The target is a rhodanese-like domain-containing protein from Pseudomonadota, and the sequence used may be a single domain of it. The binder, an antibody Fv, was modelled against a site formed mainly by a helix near the N-terminus, the loop after it, and neighbouring patches from the middle and C-terminal end of the chain.

Target sequence: MKRSITPSELAKRLETGGAPLILDVRRTEDAQADPSQVPGAEGRDPTEAEVWAAELPPDREVVIYCKHGRSISNTVLETLQARGVNACFIEGGLTAWNEAADDKPHVEKS

Starting design: VH: QVQLQQSGGGSVKPGGSLKLSCSASGFTYNNNPSSWVRQTPEKRLEWVASMLTPKRTHYPDTVKGRFTISRDTVKNIVYLQMSSLRSEDTAMYYCVRLVQDIRYWGQGTTVTVSS VL: DVLLTQTPLSLPVSLGEQASISCRSSQSLLDDYGNNLLEWYLQKPGQSPKLLIYKASNRASGVPDRFSGSGSGTDFTLKISRVEAEDLGIYYCFQVHSNPWTFGGGTKLEIK

Predicted starting complex, target first:
Amino acid sequence: MKRSITPSELAKRLETGGAPLILDVRRTEDAQADPSQVPGAEGRDPTEAEVWAAELPPDREVVIYCKHGRSISNTVLETLQARGVNACFIEGGLTAWNEAADDKPHVEKS
Amino acid sequence: QVQLQQSGGGSVKPGGSLKLSCSASGFTYNNNPSSWVRQTPEKRLEWVASMLTPKRTHYPDTVKGRFTISRDTVKNIVYLQMSSLRSEDTAMYYCVRLVQDIRYWGQGTTVTVSS
Amino acid sequence: DVLLTQTPLSLPVSLGEQASISCRSSQSLLDDYGNNLLEWYLQKPGQSPKLLIYKASNRASGVPDRFSGSGSGTDFTLKISRVEAEDLGIYYCFQVHSNPWTFGGGTKLEIK
């Protein structure tokens, strides 16, 4: 099971059906500063992950993201995985998602 | 119940412009993946635009630079702005929305481009 | 571009017969998750196309179980076990694997 999904992989999933449950786990301050979201995302407070993880559909694939895909995403992912949730995070977070949305495909050179 | 209602078609001379609209209801999220597909008089289907986000749009070379897909998520309307229209753009235009693995199609709007 | 070739172009059938329609792709439609990104549509006379099958084999909600899709990679088949009058029209396959997204040329299912 991969720990992360790239913005390009997720975009293809969203366009072709079978979308995972997408959870925006940014801190409140970051979400207020940038109200944009990945399509279909639902907000969740990362400090309450133990509580809301219990409410997730047990067989649903979950993709989480924070601003940069670093400490918050890893902490929430560990909580979800400890409960047996099939989860991963967006590589580079919302920042990478928004950058990859430019009309030129820069990823081909890396 | 997913419902897609289209408007904005009509007849125009070559070089002209039209803006198609597609309003939607019956589902929770207004930012679903959206696209436009046209059907020629010969019944060939051709995809002409897709949008996942305002910055993630795609077009085939046949319309790139002339057609623009956009949306108003408050009103739940998807648009197709068409410019520099040619006679070969004459077709029935369908809006298409992806909702929970199913692509739903509007009723179609006729665009005729002729002198 | 991905070319989808449908056969036959026209399929005359008696009501109650089985019908089988082929769609061949110029390249694999299999994604990294094991899904075949092919859809089947029916366009009845005077109507817009309606989705029958997604991801090659999954019936859309409300589609009768007499419709089934099969195949993987480049070769796909739509079967109708017992054709009814409401099944008549033009069938299209559609790939969403690679841009530009493309349709097959259509198969007209009609009464003998």
């Amino acid at each position: 099971m991969k720990r992360s999904i790239t913005p390009s992989e997720l975009a293809k999933r969203l366009e072709t059906g079978g979308a995972p449950l997408i959870l925006d786990v940014r801190r409140t301050e970051d979400a207020q500063a940038d109200p944009s979201q990945v399509p279909g995302a639902e907000g969740r407070d990362p400090t309450e992950a133990e509580v809301w993880a219990a409410e997730l559909p047990p067989d649903r694939e979950v993709v989480i993201y924070c601003k940069h895909g670093r400490s918050i995403s890893n902490t929430v992912l560990e909580t979800l995985q400890a409960r047996g949730v099939n989860a991963c995070f967006i590589e580079g977070g919302l920042t990478a998602w928004n950058e990859a949305a430019d009309d030129k495909p820069h990823v081909e050179k890396s | 119940q997913v419902q897609l209602q289209q408007s904005g078609g009509g007849s125009v001379k070559p070089g002209g412009s039209l803006k198609l609209s597609c309003s939607a209801s019956g589902f929770t999220y207004n930012n679903n993946p959206s696209s436009w597909v046209r059907q020629t008089p010969e019944k060939r289907l051709e995809w002409v635009a897709s949008m996942l986000t305002p910055k993630r749009t795609h077009y085939p070379d046949t319309v790139k630079g002339r057609f623009t897909i956009s949306r108003d998520t408050v009103k739940n309307i998807v648009y197709l702005q068409m410019s520099s229209l040619r006679s070969e753009d004459t077709a029935m235009y369908y809006c298409v929305r992806l909702v929970q693995d199913i692509r739903y199609w509007g009723q179609g709007t006729t665009v005729t481009v002729s002198s | 571009d991905v070319l989808l070739t449908q056969t036959p172009l026209s399929l005359p059938v008696s009501l109650g017969e089985q019908a089988s329609i082929s769609c061949r792709s110029s390249q694999s439609l299999l994604d990294d998750y094991g899904n075949n990104l092919l859809e089947w549509y029916l366009q009845k006379p005077g109507q817009s196309p309606k989705l029958l099958i997604y991801k090659a084999s999954n019936r859309a909600s409300g589609v009768p179980d007499r419709f089934s899709g099969s195949g993987s990679g480049t070769d796909f088949t739509l079967k109708i076990s017992r054709v009814e009058a409401e099944d008549l029209g033009i069938y299209y396959c559609f790939q969403v694997h690679s841009n530009p997204w493309t349709f097959g040329g259509g198969t007209k299912l009609e009464i003998k």

Every structure and every statement about binding here came from computation, and none from experiment. Residues are numbered sequentially along each chain, without an antibody numbering scheme. Each variant was compared with its parent, the best design up to that point.

## Light H97T

Light His97, in CDR-L3, made a hydrogen bond to target Lys12 through its backbone. Once H97T was introduced, the predicted interaction persisted about unaltered, and the parent was kept.

Light Thr97 only grazed target Thr16, while heavy His58 gained a hydrogen bond to target Glu15. The new bond may have offset the lost one.

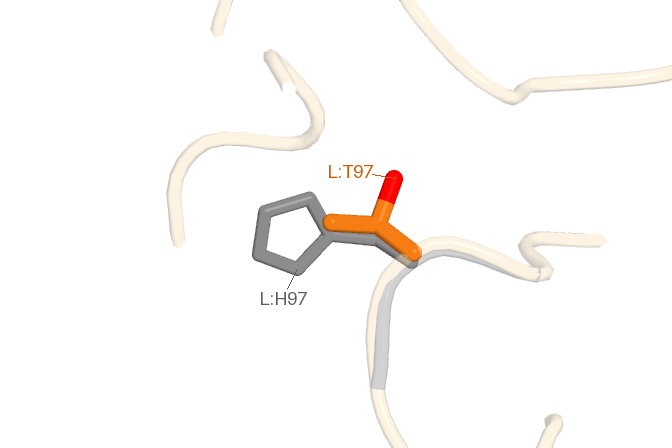
Light H97T, with the old binder laid onto the new pose, the old side chain gray and the new one orange; target residues, blue in close-ups, are too distant to appear. The close-ups each come from a single predicted structure, whose polar contacts are dashed; some don't hold up in repeat predictions, and the text doesn't count them.

## Light L37S and K55Q

Light Leu37 in CDR-L1 rested against target Thr16, and light Lys55 in CDR-L2 hydrogen-bonded to the backbone of target Gly17. The computed verdict on L37S with K55Q was essentially unchanged binding, so neither was carried forward.

Ser37 merely brushed target Thr16, as Gln55 did target Gly17 and Gly18. Both original contacts therefore seemed dispensable in this setting.

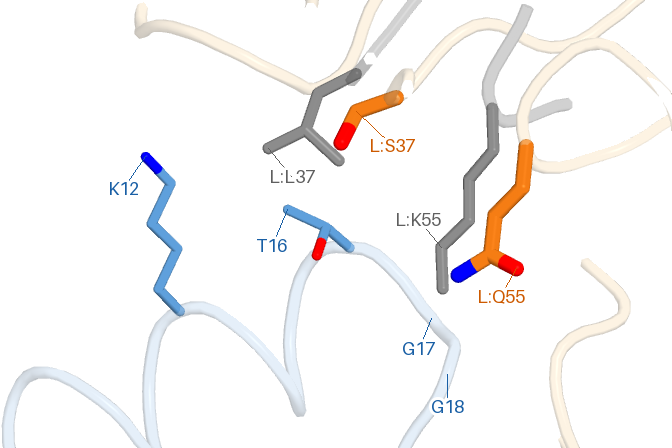
Light L37S and K55Q with target Lys12, Thr16, Gly17 and Gly18.

## Heavy P33A

Heavy Pro33, in CDR-H1, lay just within reach of target Leu14. With P33A, predicted binding went up, and the variant became the parent.

Ala33 lightly touched target Leu14 and Glu15, and heavy Leu98 gained contact with target Thr16. Removing the rigid proline ring may have let the heavy chain settle more closely around the helix.

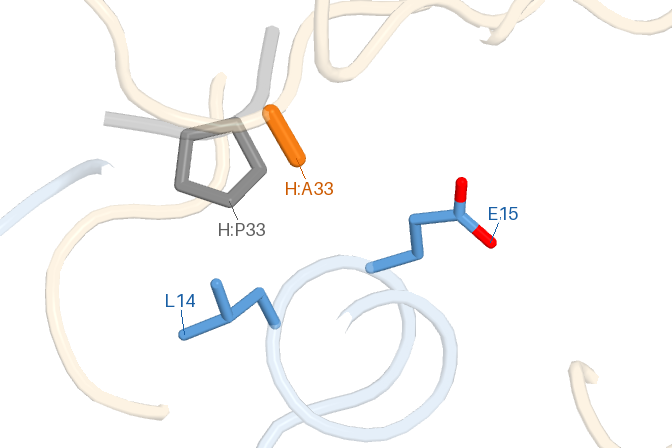
Heavy P33A with target Leu14 and Glu15.

## Heavy L52Q

Heavy Leu52, in CDR-H2, nestled among target Ala11, Leu14, Glu15, Pro39 and Trp97. Per the model, binding after L52Q moved sharply downward, and leucine stayed.

Gln52 kept the helix contacts but lost target Pro39 and Trp97. The binder shifted, gaining contacts that included a hydrogen bond from heavy Asn31 to the backbone of target Gln37, while heavy Leu98 left target Thr16. A polar amide was probably a poor match for this largely hydrophobic pocket.

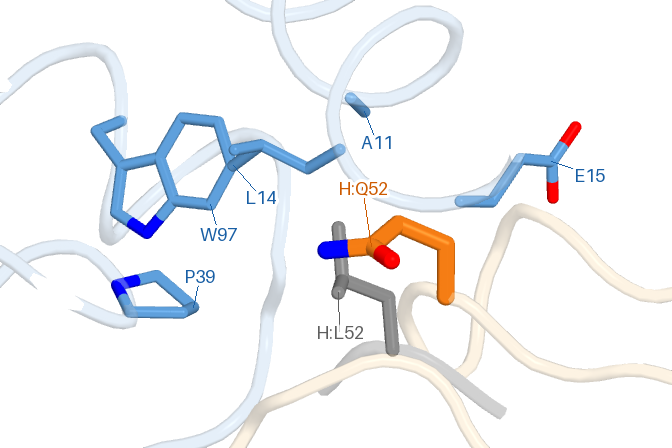
Heavy L52Q with target Ala11, Leu14, Glu15, Pro39 and Trp97.

## Heavy P54N

Heavy Pro54, also in CDR-H2, had no consistent contact with the target. Once P54N was introduced, the modelled interaction weakened greatly, and the substitution was dropped.

The variant could not be placed reliably, so contacts did not explain the loss. Proline restricts the backbone and may have held the loop that presents heavy Leu52 in shape.

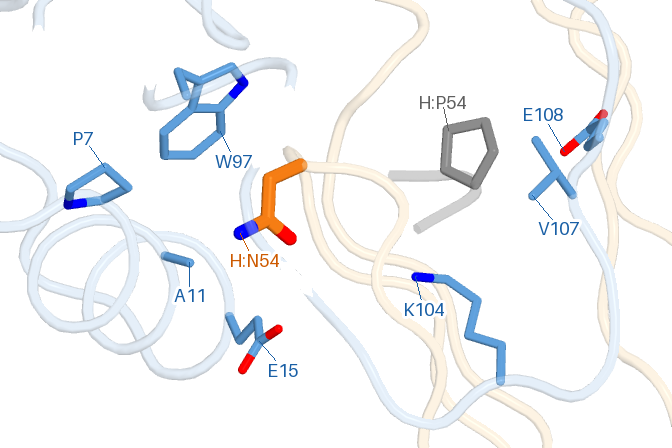
Heavy P54N laid onto the parent's pose, with target residues including Pro7, Ala11, Glu15 and Trp97.

## Heavy Y29F and T57I

Heavy Tyr29 in CDR-H1 leaned on target Gly40, whereas heavy Thr57 in CDR-H2 had no regular partner. The verdict on Y29F with T57I was roughly unchanged predicted binding, and the parent stood.

Neither new residue engaged the target steadily. Losing the Gly40 contact at so little apparent cost suggested that it was peripheral.

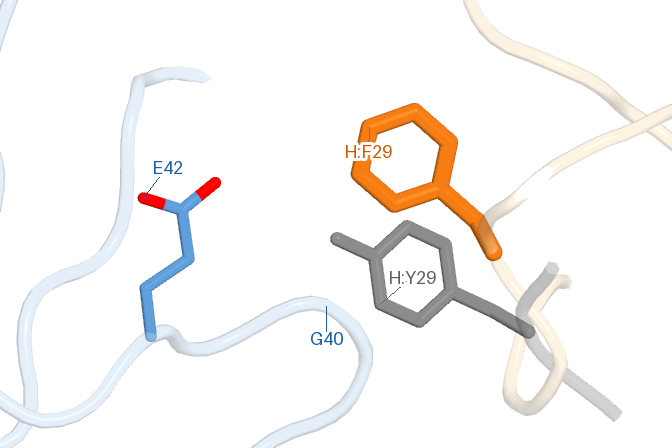
Heavy Y29F with target Gly40 and Glu42.

## Heavy R56E and D101W

In this parent, heavy Arg56 in CDR-H2 lay against target Ala11, and heavy Asp101 in CDR-H3 hydrogen-bonded to the backbone of target Gly18. With R56E and D101W, predicted binding went far down, and both were discarded.

No dependable pose emerged. Reversing a charge near acidic target residues could have been responsible, as could replacing a small hydrogen-bond acceptor with a bulky ring; the pair did not separate these effects.

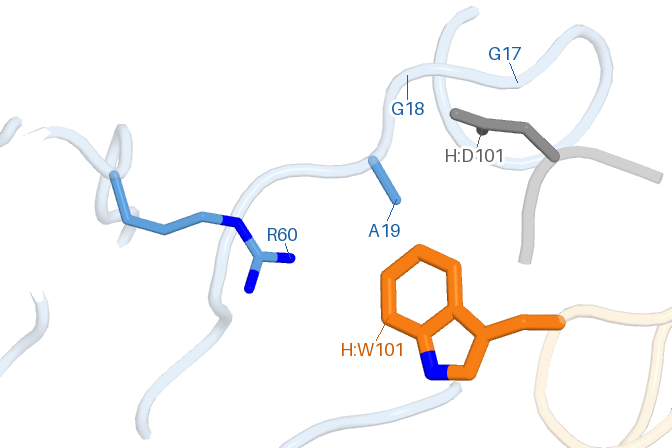
Heavy D101W laid onto the parent's pose, with target Gly17, Gly18, Ala19 and Arg60.

## Heavy R56L and R103F

Heavy Arg56 touched target Ala11, and heavy Arg103 in CDR-H3 donated a hydrogen bond to the backbone of target Glu15. Per the model, binding after R56L and R103F fell far below that of the parent, which was retained.

In a shifted pose, Leu56 met target Ala101, and Phe103 met target Thr16 and Gly17. Heavy Leu98 and light Leu37 lost target Thr16, and heavy Tyr29 lost target Gly40. Hydrophobic contact apparently could not replace the arginines' charge and hydrogen bonding, though each one's share was unresolved.

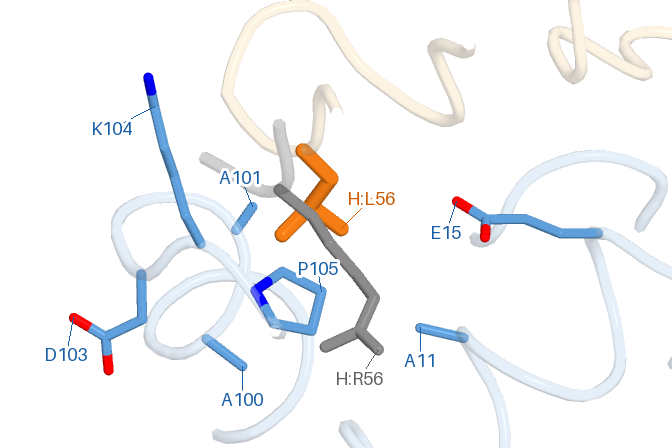
Heavy R56L with target residues including Ala11, Glu15, Ala101 and Asp103.

## Heavy L52W and T57N

Heavy Leu52 occupied the pocket between the target's helix, Pro39 and Trp97, while heavy Thr57 made no lasting contact. Once L52W and T57N were introduced, the predicted interaction weakened severely, and neither was kept.

The binder's placement became uncertain. Tryptophan was plausibly too large for the pocket, although an effect of Asn57 on the loop could not be excluded.

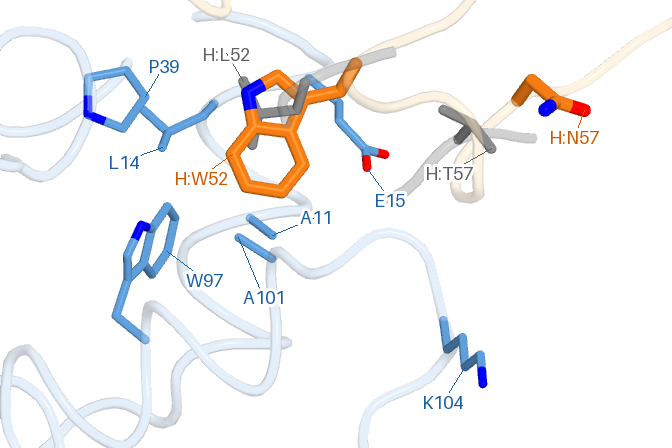
Heavy L52W and T57N with target residues including Ala11, Leu14, Pro39 and Trp97.

## Heavy H58N and R103H

Heavy His58 in CDR-H2 skimmed target Glu15 and Asp103, and heavy Arg103 bonded to the backbone of target Glu15. The computed verdict on H58N with R103H was greatly reduced binding, leaving the parent in place.

Asn58 had no stable contact, and His103 only grazed target Thr16 and Gly17. The binder moved: light Tyr33 reached target Lys2 and Glu9, light Tyr54 reached target Gly17, and light Leu37 left target Thr16. Both variants lacking heavy Arg103 had thus shifted and fared badly, suggesting that its long reach anchored the helix end, though neither changed it alone.

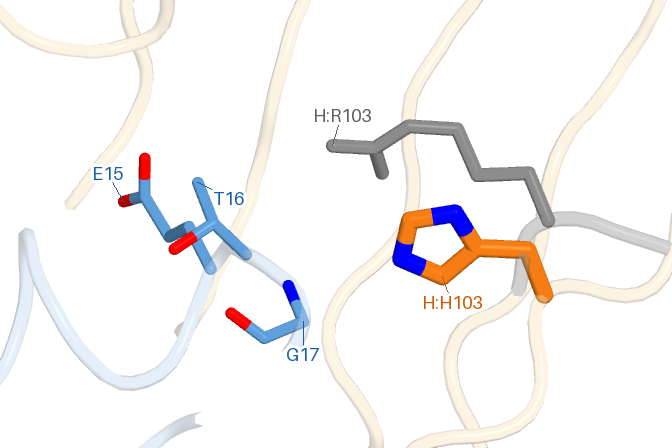
Heavy R103H with target Glu15, Thr16 and Gly17.

## Heavy Y29E and light V96I

Heavy Tyr29 contacted target Gly40, and light Val96 in CDR-L3 sat against target Thr16. With Y29E and V96I, expected binding went up, and both entered the parent.

Glu29 had no steady partner, while Ile96 stayed on target Thr16, where its extra carbon may have improved the fit. Elsewhere, light Asp32 approached the like-charged target Glu9, heavy Arg56 left target Ala11, and heavy Leu98 left target Thr16. The contacts did not clearly explain the gain or assign it to either substitution.

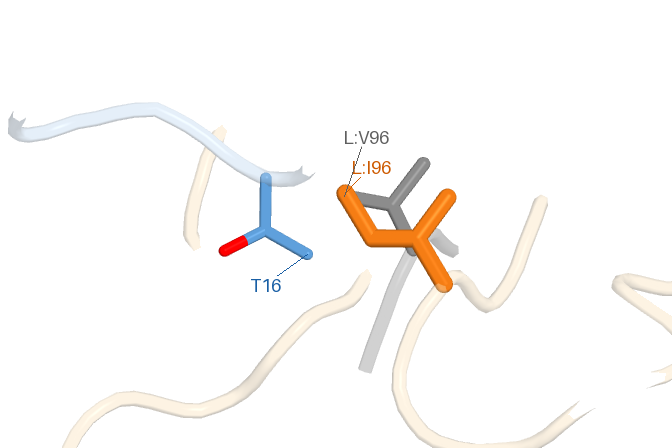
Light V96I with target Thr16.

## Heavy R56Y

Heavy Arg56 now lay along target Trp97 and Ala101 and hydrogen-bonded to the Trp97 backbone. Per the model, binding after R56Y moved steeply downward, so arginine remained.

Tyr56 rested on target Ala11 and Glu15 instead. This single substitution isolated the position, and the loss probably reflected the missing backbone bond and positive charge beside an acidic stretch of the target.

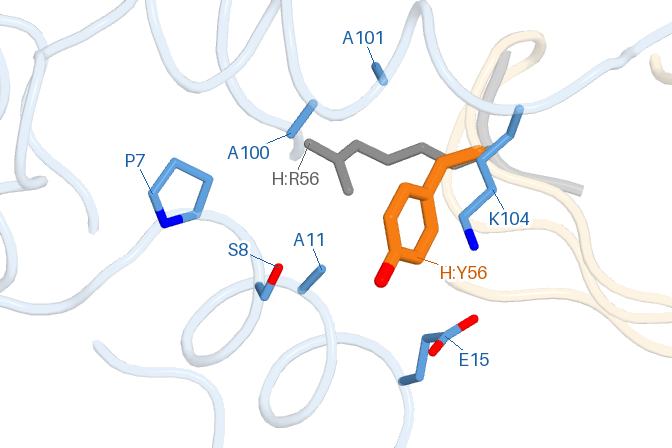
Heavy R56Y with target residues including Ala11, Glu15 and Ala101.

## Heavy R56N and light L37I

Heavy Arg56 engaged target Trp97 and Ala101, and light Leu37 touched target Thr16. Once R56N and L37I were introduced, the computed interaction weakened sharply, and the pair was set aside.

The pose changed, with Ile37 still on target Thr16 but Asn56 scarcely reaching target Ala11 and Glu15. The short, neutral asparagine was the likelier cause, since light position 37 had earlier tolerated serine.

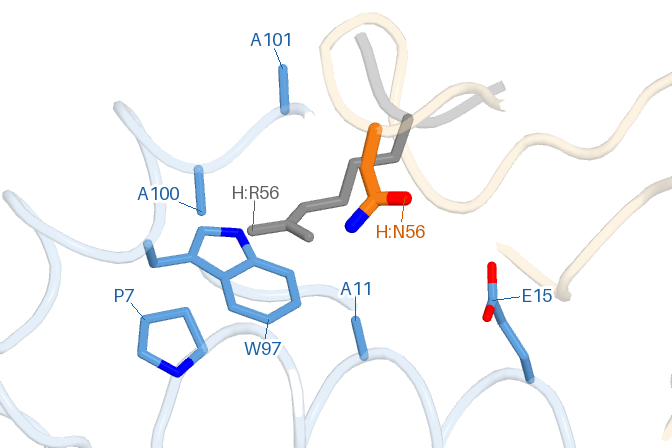
Heavy R56N with target residues including Ala11, Glu15, Trp97 and Ala101.

## Heavy E29Q and light Y33R

Heavy Glu29 had no consistent contact, and light Tyr33 in CDR-L1 lay against target Arg13. The verdict on E29Q with Y33R was improved predicted binding, and both were carried forward.

Gln29 brushed target Pro39 and Gly40. Arg33 stayed against target Arg13 despite their like charges and formed a salt bridge with target Glu61. That bridge may have outweighed the repulsion, but removing a negative charge at heavy position 29 could also have helped.

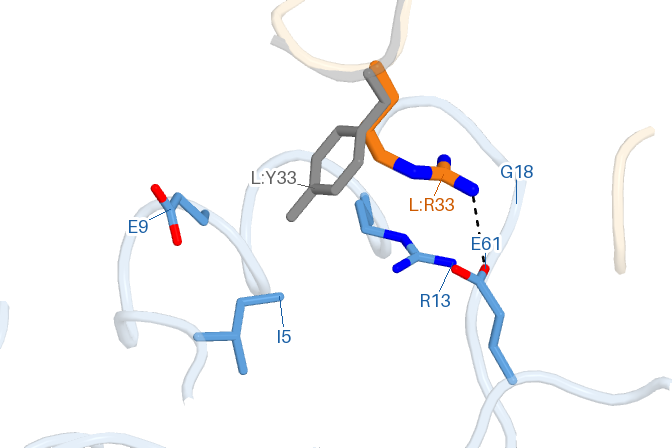
Light Y33R with target residues including Glu9, Arg13 and Glu61.

## Light R33Y and W101R

Light Arg33 contacted target Arg13 and Glu61, while light Trp101 in CDR-L3 pressed against target Glu15. With R33Y and W101R, modelled binding went down, and the parent was kept.

The binder shifted, and Tyr33 retained target Arg13 without the Glu61 bridge. Arg101 formed its own salt bridge with target Glu15, which apparently did not make up for the lost bridge, the lost aromatic surface, or both.

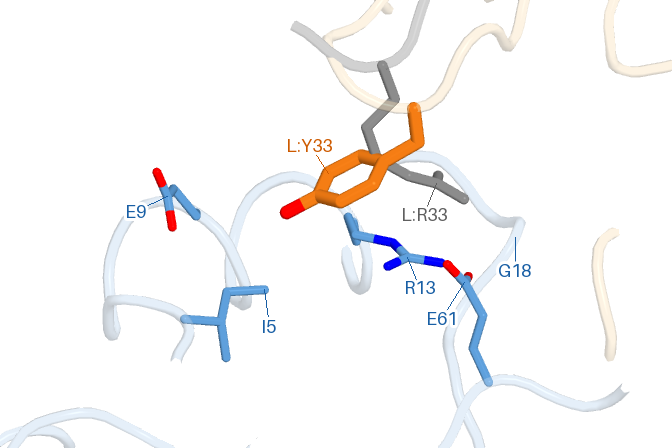
Light R33Y with target residues including Glu9, Arg13 and Glu61.

## Heavy L52M

Heavy Leu52 still contacted target Ala11, Leu14, Glu15, Pro39 and Trp97. Per the model, binding after L52M moved far below the parent's, and the substitution was rejected.

Met52 kept all those partners except target Trp97. Hydrophobicity alone therefore seemed insufficient; leucine's compact branch probably filled the pocket better than a flexible, unbranched chain.

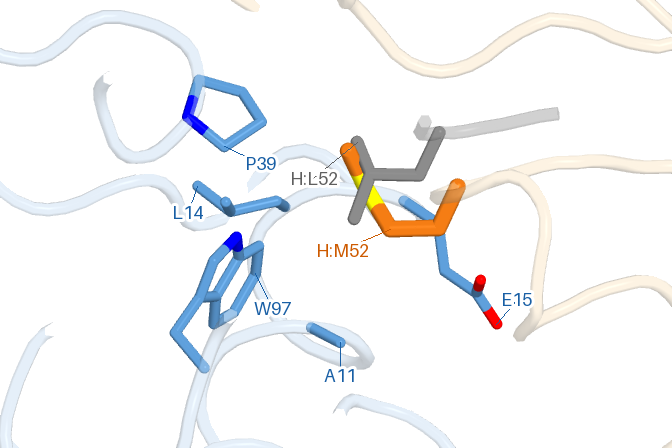
Heavy L52M with target Ala11, Leu14, Glu15, Pro39 and Trp97.

## The resulting design

The best design carried heavy Y29Q and P33A with light Y33R and V96I. It was predicted to bind far better than the start, and its interface was modelled with confidence.

Final design: VH: QVQLQQSGGGSVKPGGSLKLSCSASGFTQNNNASSWVRQTPEKRLEWVASMLTPKRTHYPDTVKGRFTISRDTVKNIVYLQMSSLRSEDTAMYYCVRLVQDIRYWGQGTTVTVSS VL: DVLLTQTPLSLPVSLGEQASISCRSSQSLLDDRGNNLLEWYLQKPGQSPKLLIYKASNRASGVPDRFSGSGSGTDFTLKISRVEAEDLGIYYCFQIHSNPWTFGGGTKLEIK

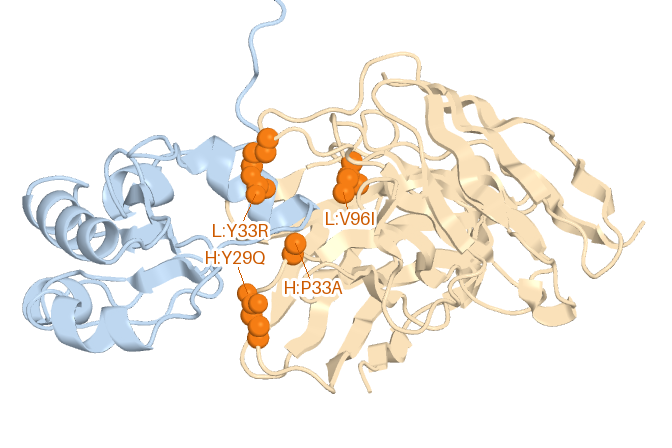
The whole final complex, with the target pale blue, the binder pale orange and side chains that differ from the start as orange spheres.

## What the predictions favored

The clearest preferences lay in heavy CDR-H2, where single substitutions were very costly. The predictions favored a branched, hydrophobic leucine at heavy 52 for the pocket by target Leu14, Pro39 and Trp97, and proline at heavy 54, presumably for loop shape. They also favored arginine at heavy 56, which in the final design bonded to the backbone of target Trp97 and formed a salt bridge with target Asp102. In CDR-H1, a small alanine at heavy 33 was preferred to proline.

Paired substitutions gave more tentative support to heavy Arg103 as a donor to the target's Glu15 backbone, light Trp101 as an aromatic surface against Glu15, light Ile96 on target Thr16, and light Arg33 reaching target Glu61. Heavy 29 and light 37, 55 and 97 appeared more permissive.

The changes to avoid, by these predictions, were polar, oversized or unbranched residues at heavy 52, loss of heavy Pro54, and replacement of heavy Arg56 or, less certainly, heavy Arg103, even where the substitute made new contacts.